# Antibody variants against the immunity protein Imm1

The target, immunity protein Imm1 from Streptomyces: MSTASEVRSLSVCARWHDGLVADLERIAAEITAYVRALDESTTLRHHFRHADEEGGLWYIEAVPDRGELTVIKQAELTSAGQLHRYSWEHLEDEHGGLTDRAIDPEEDPLEAIPVEEFQRVWTR

The starting antibody Fv: VH: EVQLVESGGGLVQPGGSLRLSCAASGFISFVFPMNWVRQAPGKGLEWVSWIRILRGSIYYADSVKGRFTISRDNAKNSLSLQMNSLRDEDTAVYYCAREVYEVDGKPTEVWGQGTTVTVSS VL: DIQMTQSPSSVSASVGDRVTITCRASQGIYNYVAWYQQKPGKAPKFLIYAASRLASGVPSRFSGSGSGTDFTLTISSLQPEDFATYYCLQEYSSPDTFGGGTKVEIK

In silico complex, binder last:
Amino acid sequence: MSTASEVRSLSVCARWHDGLVADLERIAAEITAYVRALDESTTLRHHFRHADEEGGLWYIEAVPDRGELTVIKQAELTSAGQLHRYSWEHLEDEHGGLTDRAIDPEEDPLEAIPVEEFQRVWTR
Amino acid sequence: EVQLVESGGGLVQPGGSLRLSCAASGFISFVFPMNWVRQAPGKGLEWVSWIRILRGSIYYADSVKGRFTISRDNAKNSLSLQMNSLRDEDTAVYYCAREVYEVDGKPTEVWGQGTTVTVSS
Amino acid sequence: DIQMTQSPSSVSASVGDRVTITCRASQGIYNYVAWYQQKPGKAPKFLIYAASRLASGVPSRFSGSGSGTDFTLTISSLQPEDFATYYCLQEYSSPDTFGGGTKVEIK
């Protein structure tokens, strides 16, 4: 996962070129199908929190996948108190999107948190 | 329809090289993790290599590490396996496979029919 | 690497029999086991994901169970089309590893 200021997401783009828009929608649908399979199949979950340099907080739920962690839910709480949630149900919007980067807990500056802390933010 | 088709198999001498391709249709392959799996004649399945295309992570079985290279061509919607320094024990049918995804509330995977590599003097 | 020890290596059975195939992992792998069916000359067919989730199009006579190190594939009432070789696969840690296979044969 990059820094909180660098968000990688799929863009659903209302462009002038129908072919490009169709490709982006298809990409989003395929990511949804993959992440949903993980969300609905695995019971092992890891939860993390990361404070960004702008005073916001990032909360993630990730599942193990062959020694890497795949993010299936992401909540971004801005310093102004706005909450943005991403999952297979809502991949992206004008504020950001679900990260497609594998998480390495040994190298990424993430703090492990209990599921209850994640859920309190996720269900607000 | 979602489909994978392997190609590039054939006869090769020990120490030689071969490049396998896996053409994807009906889906965008760089979104999913992709696998190569092989099966020697009369033997069981052996996982060979795995790539997470969007994340760039690549893994190899110890038996092929340093000799095989998995790569992708997003423009061709295809996956490749470059096999160098081939040995008799690399003789197998090679399958490519797409990682699990959701269809109508149930998990599924897609496998190709395989391509045969024979390493023989 | 995680070893998957699959047993038995073969089983002779009749149509209607209950067949149980086991895999044991060399370490805990939670539920990260998939099961495959393979007939001669064909690609493997995906049966079960995450130890117990039945794949699309797989008959309900197939079931999977287990967590940690011990995993089981069960065919509750063997049918003629079920004579095949079955493999488990661990997907918890790279490199992925298959069990040695179990051939289910006509008695």

The site combines a helical face, including target Glu30, Tyr34 and Arg36, with a turn bearing Arg66 and an acidic area around Glu68 and Asp100. HC and LC mark the antibody's heavy and light chains, each numbered sequentially. All structures and binding effects described here are computed, not measured. Each candidate is compared with the reference, the best design up to that point.

## HC asparagine 35 to glutamine

Does a longer amide in CDR-H1 matter? With glutamine, computed binding is about level, and the reference stays. Asparagine hydrogen bonds to target Arg66, whereas glutamine only grazes it, so that bond seems dispensable.

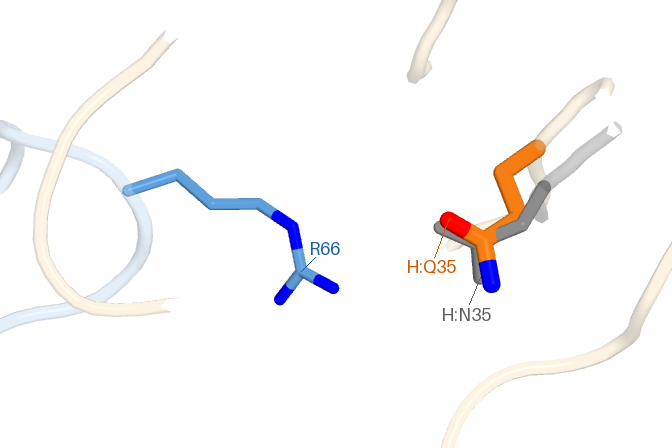
HC asparagine 35 (gray) to glutamine (orange), with target Arg66 (blue). Each close-up shows one of several predicted models, with close polar atoms joined by dashes; only those that persist from model to model count as bonds in the text.

## HC arginine 55 to lysine

Can lysine stand in for arginine in CDR-H2? Predicted binding hardly moves, and arginine is retained. Arginine reaches the backbone of target Asp100 and rests against Ala102; lysine hydrogen bonds to target Thr70 instead. Either long, positive side chain apparently suits this acidic area.

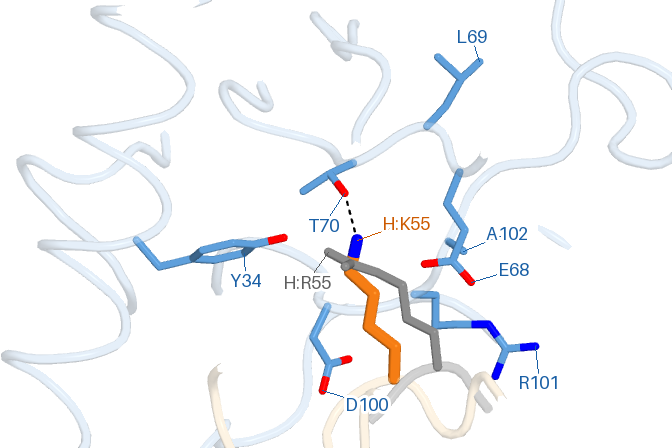
HC arginine 55 to lysine, with target Glu68, Thr70, Asp100 and Ala102.

## HC phenylalanine 30 to aspartate

What if an acid replaces this CDR-H1 ring? Aspartate is predicted to improve binding, and this candidate becomes the reference. Neither residue holds a steady target contact, so the effect looks indirect. The pose shifts, bringing HC Phe27 against target Asp23, Arg26 and Ile27, while HC Gly26 and Ile28 give up contacts.

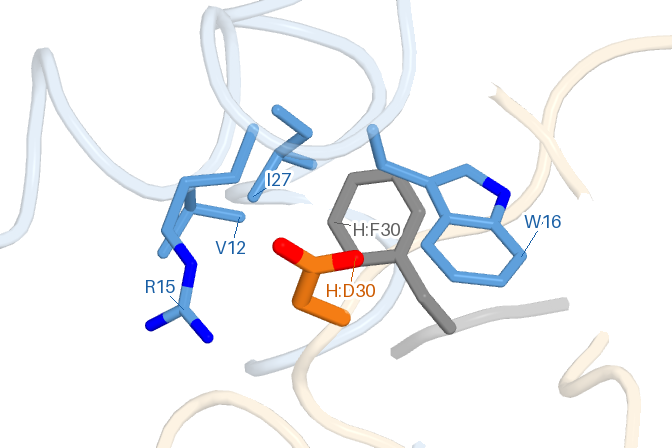
HC phenylalanine 30 to aspartate, with target Val12, Arg15, Trp16 and Ile27.

## HC valine 103 to proline

How does CDR-H3 respond to proline? Computed binding goes up sharply, and the substitution is carried forward. Valine has no lasting contact, while proline's backbone accepts a hydrogen bond from target Arg36. The ring restricts backbone rotation and may hold the loop in a shape that fits the helix.

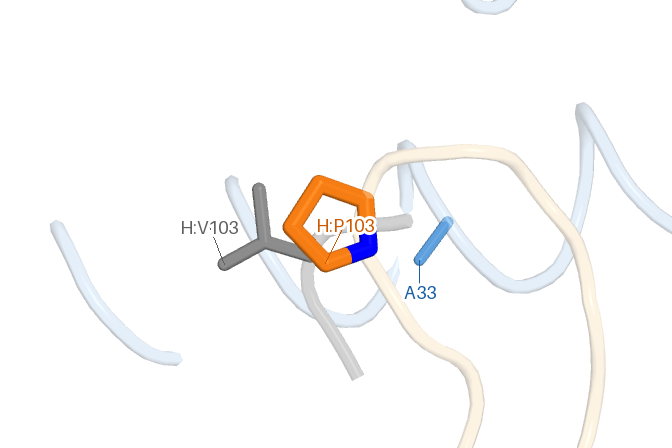
HC valine 103 to proline, with target Ala33.

## LC aspartate 96 to leucine

What comes of trading a CDR-L3 charge for leucine? This candidate is expected to be a stronger binder and becomes the reference. A salt bridge to target Arg66 gives way to packing against it, and HC Tyr101 gains a hydrogen bond to that arginine as HC Asn35 loses one. With HC Glu99 supplying a countercharge, leucine may be cheaper to bury than another acid.

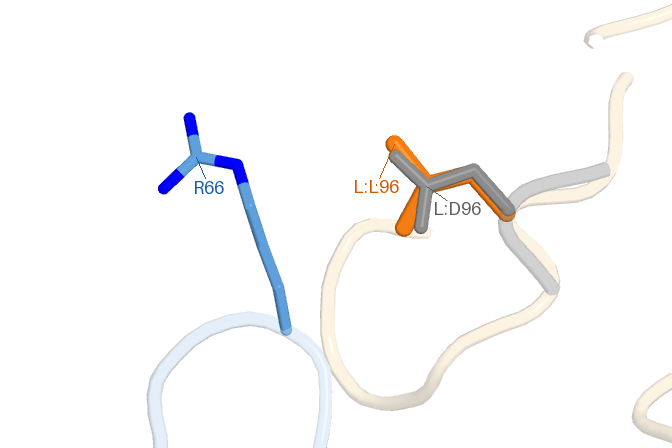
LC aspartate 96 to leucine, with target Arg66.

## HC leucine 54 to arginine

Does another arginine suit CDR-H2? The substitution is predicted to impair binding and is dropped. Leucine skims target Ile27, Ile31 and Asp100; arginine lies against Ile27 and Asp100 and makes a backbone hydrogen bond to target Arg8. Placing charge beside nonpolar residues may cost more than these contacts return.

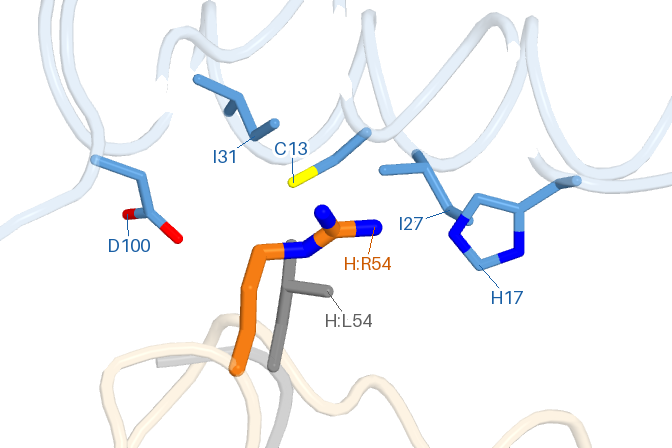
HC leucine 54 to arginine, with target Ile27, Ile31 and Asp100.

## LC serine 94 to tryptophan

What does a large ring do in CDR-L3? With tryptophan, computed binding goes down steeply, so serine stays. Tryptophan leans on target Arg66 and Gly67, but the backbone-to-backbone hydrogen bonds to Arg66 from this position and from LC Glu91 disappear. Bulk probably disturbs the close fit of the main chains.

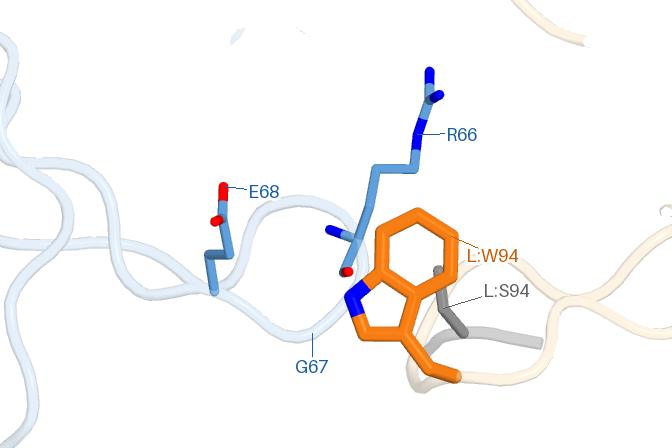
LC serine 94 to tryptophan, with target Arg66, Gly67 and Glu68.

## HC glycine 105 to asparagine

What if this CDR-H3 glycine gains an amide side chain? The candidate is less likely to bind, by the model, and is set aside. Glycine brushes target Ala33, Arg36 and Ala37, while asparagine makes no stable contact. The loop may need glycine's small size or backbone freedom.

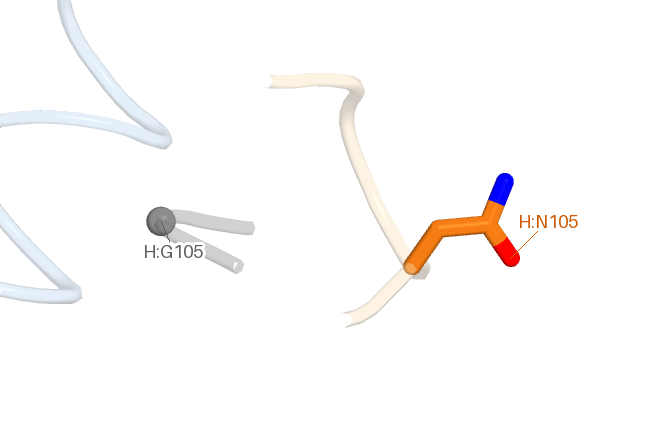
HC glycine 105 to asparagine, with the old binder laid onto the new pose and no target residue near enough to draw.

## HC glycine 105 to aspartate

Does aspartate behave differently there? It too is predicted to impair binding, and glycine remains. Although an acid could in principle pair with target Arg36, it finds no steady partner. That both variants fall behind points to size or conformation more than charge.

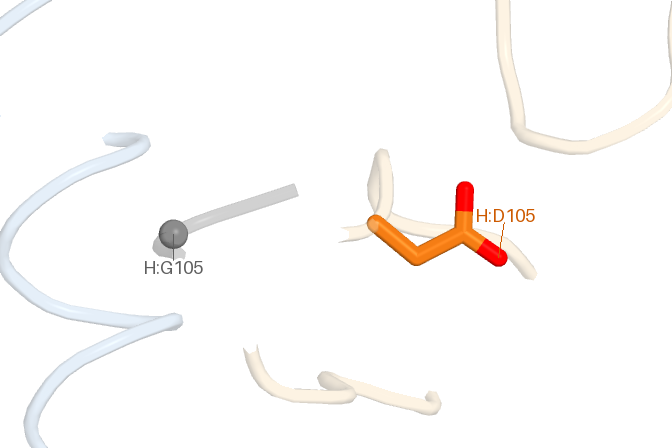
HC glycine 105 to aspartate, with the old binder overlaid on the new pose and no target residue within drawing range.

## HC serine 57 to asparagine

How does an amide compare with a hydroxyl in CDR-H2? The asparagine candidate is expected to be a much weaker binder and is not kept. Asparagine preserves serine's hydrogen bond to target Glu68 and adds packing, so local contacts do not explain the drop. Farther away, HC Val31 and Pro33 lose contacts with the target helix.

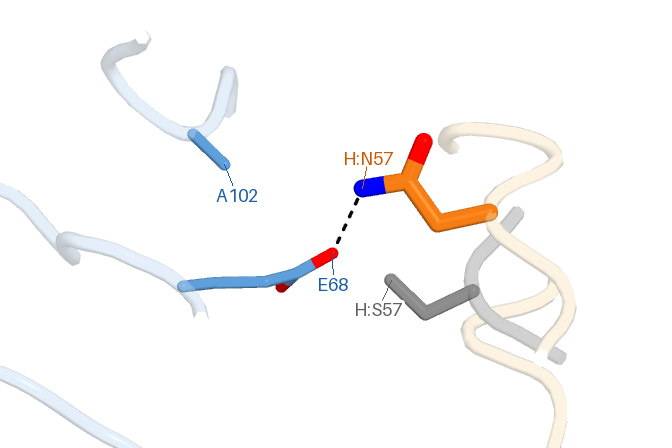
HC serine 57 to asparagine, with target Glu68 and Ala102.

## HC arginine 55 to glycine

What happens when glycine removes this CDR-H2 side chain? Computed binding falls a long way, and the reference stands. Arginine now forms salt bridges with target Glu68 and Asp100 and a hydrogen bond to Thr70; glycine merely grazes target Asp100 and Arg101. Since lysine is tolerated in an earlier candidate, reach and positive charge seem to be what count.

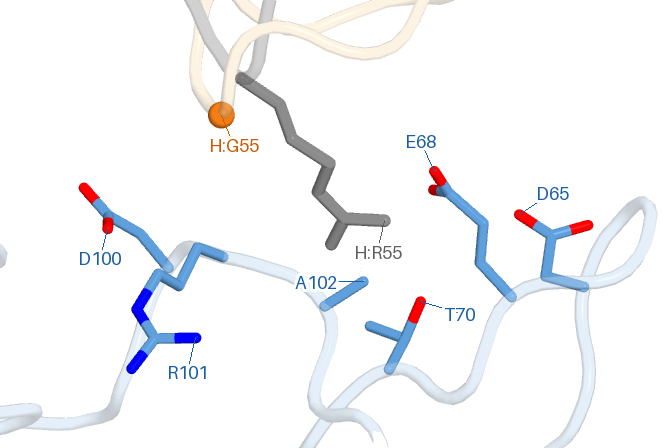
HC arginine 55 to glycine, with target Glu68, Thr70, Asp100 and Arg101.

## LC alanine 50 to leucine

Is a larger nonpolar residue useful in CDR-L2? Leucine is predicted to impair binding severely, so alanine stays. Light contact with target Ser41 becomes fuller packing, but HC Val31 and Pro33 lose helix contacts. The extra bulk may tilt the antibody out of place.

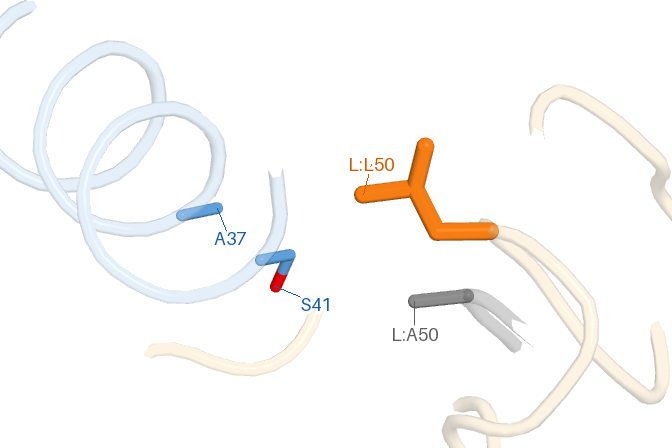
LC alanine 50 to leucine, with target Ala37 and Ser41.

## LC tyrosine 32 to serine

Can serine's hydroxyl serve for tyrosine's in CDR-L1? Computed binding goes down, and tyrosine is kept. Tyrosine lies against target Thr42 and Pro64 and hydrogen bonds to the Pro64 backbone. Serine, presumably too short, maintains none of this.

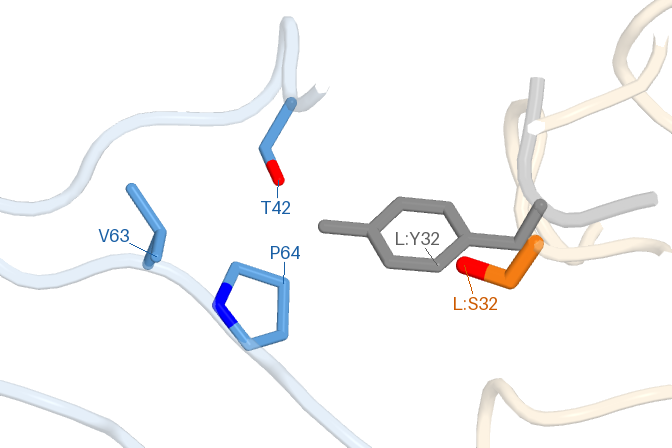
LC tyrosine 32 to serine, with target Thr42, Val63 and Pro64.

## LC tyrosine 30 to tryptophan

Does ring size matter at this CDR-L1 position? Tryptophan leaves predicted binding essentially unchanged, and the reference holds. Both rings rest on target Leu44, which seems to accept either aromatic surface.

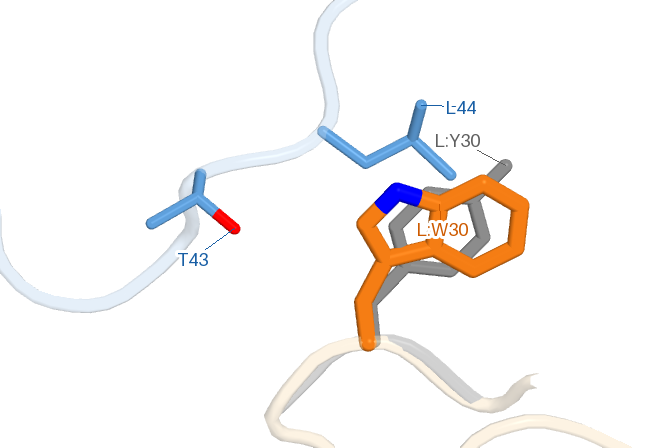
LC tyrosine 30 to tryptophan, with target Thr43 and Leu44.

## LC glutamate 91 to arginine

What follows from reversing this CDR-L3 charge? By the model, the arginine candidate is less likely to bind, so glutamate remains. The backbone hydrogen bond with target Arg66 survives, but positive charges now sit close together and probably repel.

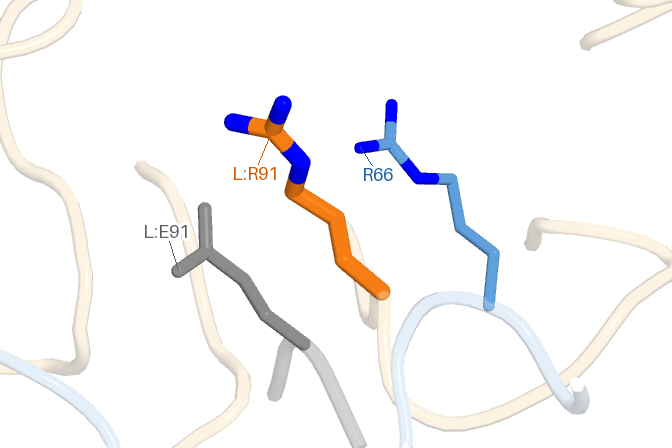
LC glutamate 91 to arginine, with target Arg66.

## HC aspartate 104 to tyrosine

How does tyrosine fare in place of this CDR-H3 acid? The candidate is expected to be a far weaker binder and is discarded. Aspartate makes a backbone hydrogen bond to target Arg36, while tyrosine has no consistent contact. The small acid may help position the loop near that arginine.

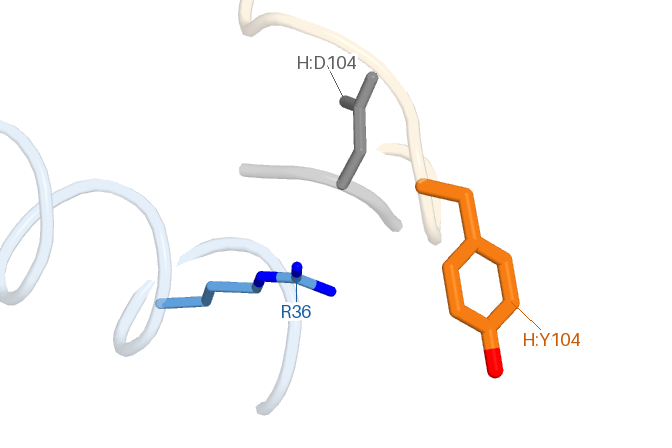
HC aspartate 104 to tyrosine, with target Arg36.

## HC valine 31 to tyrosine

What does an aromatic side chain bring to this part of CDR-H1? Tyrosine is predicted to impair binding greatly, and valine stays. Valine nestles among target Ile27, Glu30 and Ile31; tyrosine keeps Ile31 but otherwise meets target Tyr34 and Asp100. HC Ser29 also loses its hydrogen bond to target Glu30, suggesting that the ring displaces the loop.

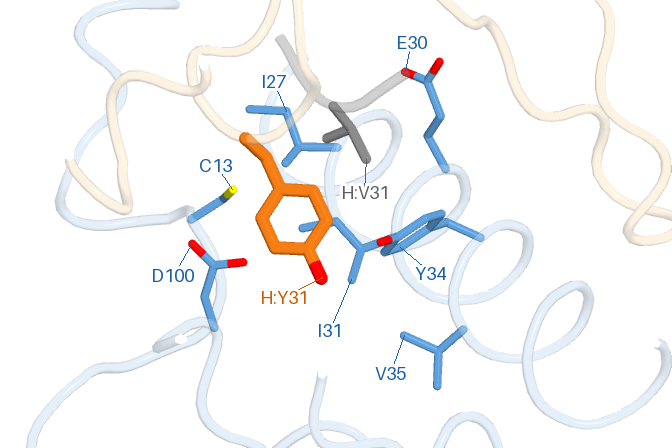
HC valine 31 to tyrosine, with target Ile27, Glu30, Ile31, Tyr34 and Asp100.

## What Imm1 wants from a binder

The best design of the series combines HC phenylalanine 30 to aspartate, HC valine 103 to proline and LC aspartate 96 to leucine. It is expected to be a much stronger binder than the start, and its interface is modelled with confidence.

Its sequence: VH: EVQLVESGGGLVQPGGSLRLSCAASGFISDVFPMNWVRQAPGKGLEWVSWIRILRGSIYYADSVKGRFTISRDNAKNSLSLQMNSLRDEDTAVYYCAREVYEPDGKPTEVWGQGTTVTVSS VL: DIQMTQSPSSVSASVGDRVTITCRASQGIYNYVAWYQQKPGKAPKFLIYAASRLASGVPSRFSGSGSGTDFTLTISSLQPEDFATYYCLQEYSSPLTFGGGTKVEIK

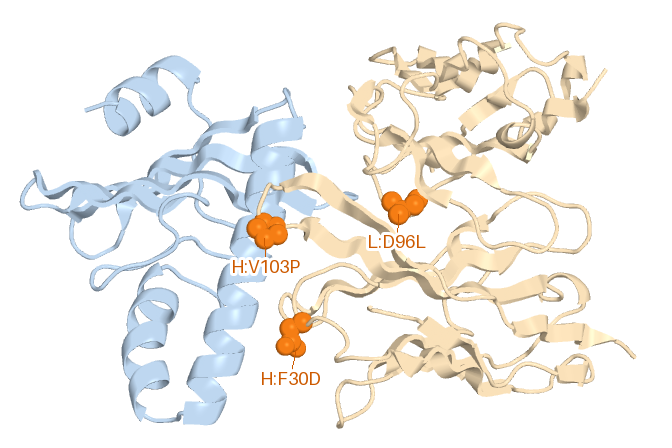
The whole final complex, with the target pale blue, the binder pale orange and side chains that differ from the start as orange spheres.

Around target Arg66, the predictions favor a countercharge from HC Glu99, a hydrogen bond from HC Tyr101, and nonpolar walls from HC Trp50 and LC Leu96. LC Glu91 and a small LC Ser94 hold the turn through its backbone. For target Glu68 and Asp100, they favor a long, basic residue at HC 55, supported by HC Arg52, Ser57 and Tyr59.

Along the target helix, the preference is for compact HC Val31 and a CDR-H3 with Pro103, Asp104 and Gly105, presenting its backbone to target Arg36. Aspartate is favored over phenylalanine at HC 30, apparently indirectly. Aromatic rings at LC 30 and LC 32 cover target Leu44 and Pro64, respectively.

The predictions argue against arginine at HC 54 or LC 91, against stripping back HC Arg55 or LC Tyr32, and against enlarging HC 31, 57, 104 or 105, or LC 50 or 94. They favor keeping those small residues small, because new local packing often comes with lost contacts elsewhere.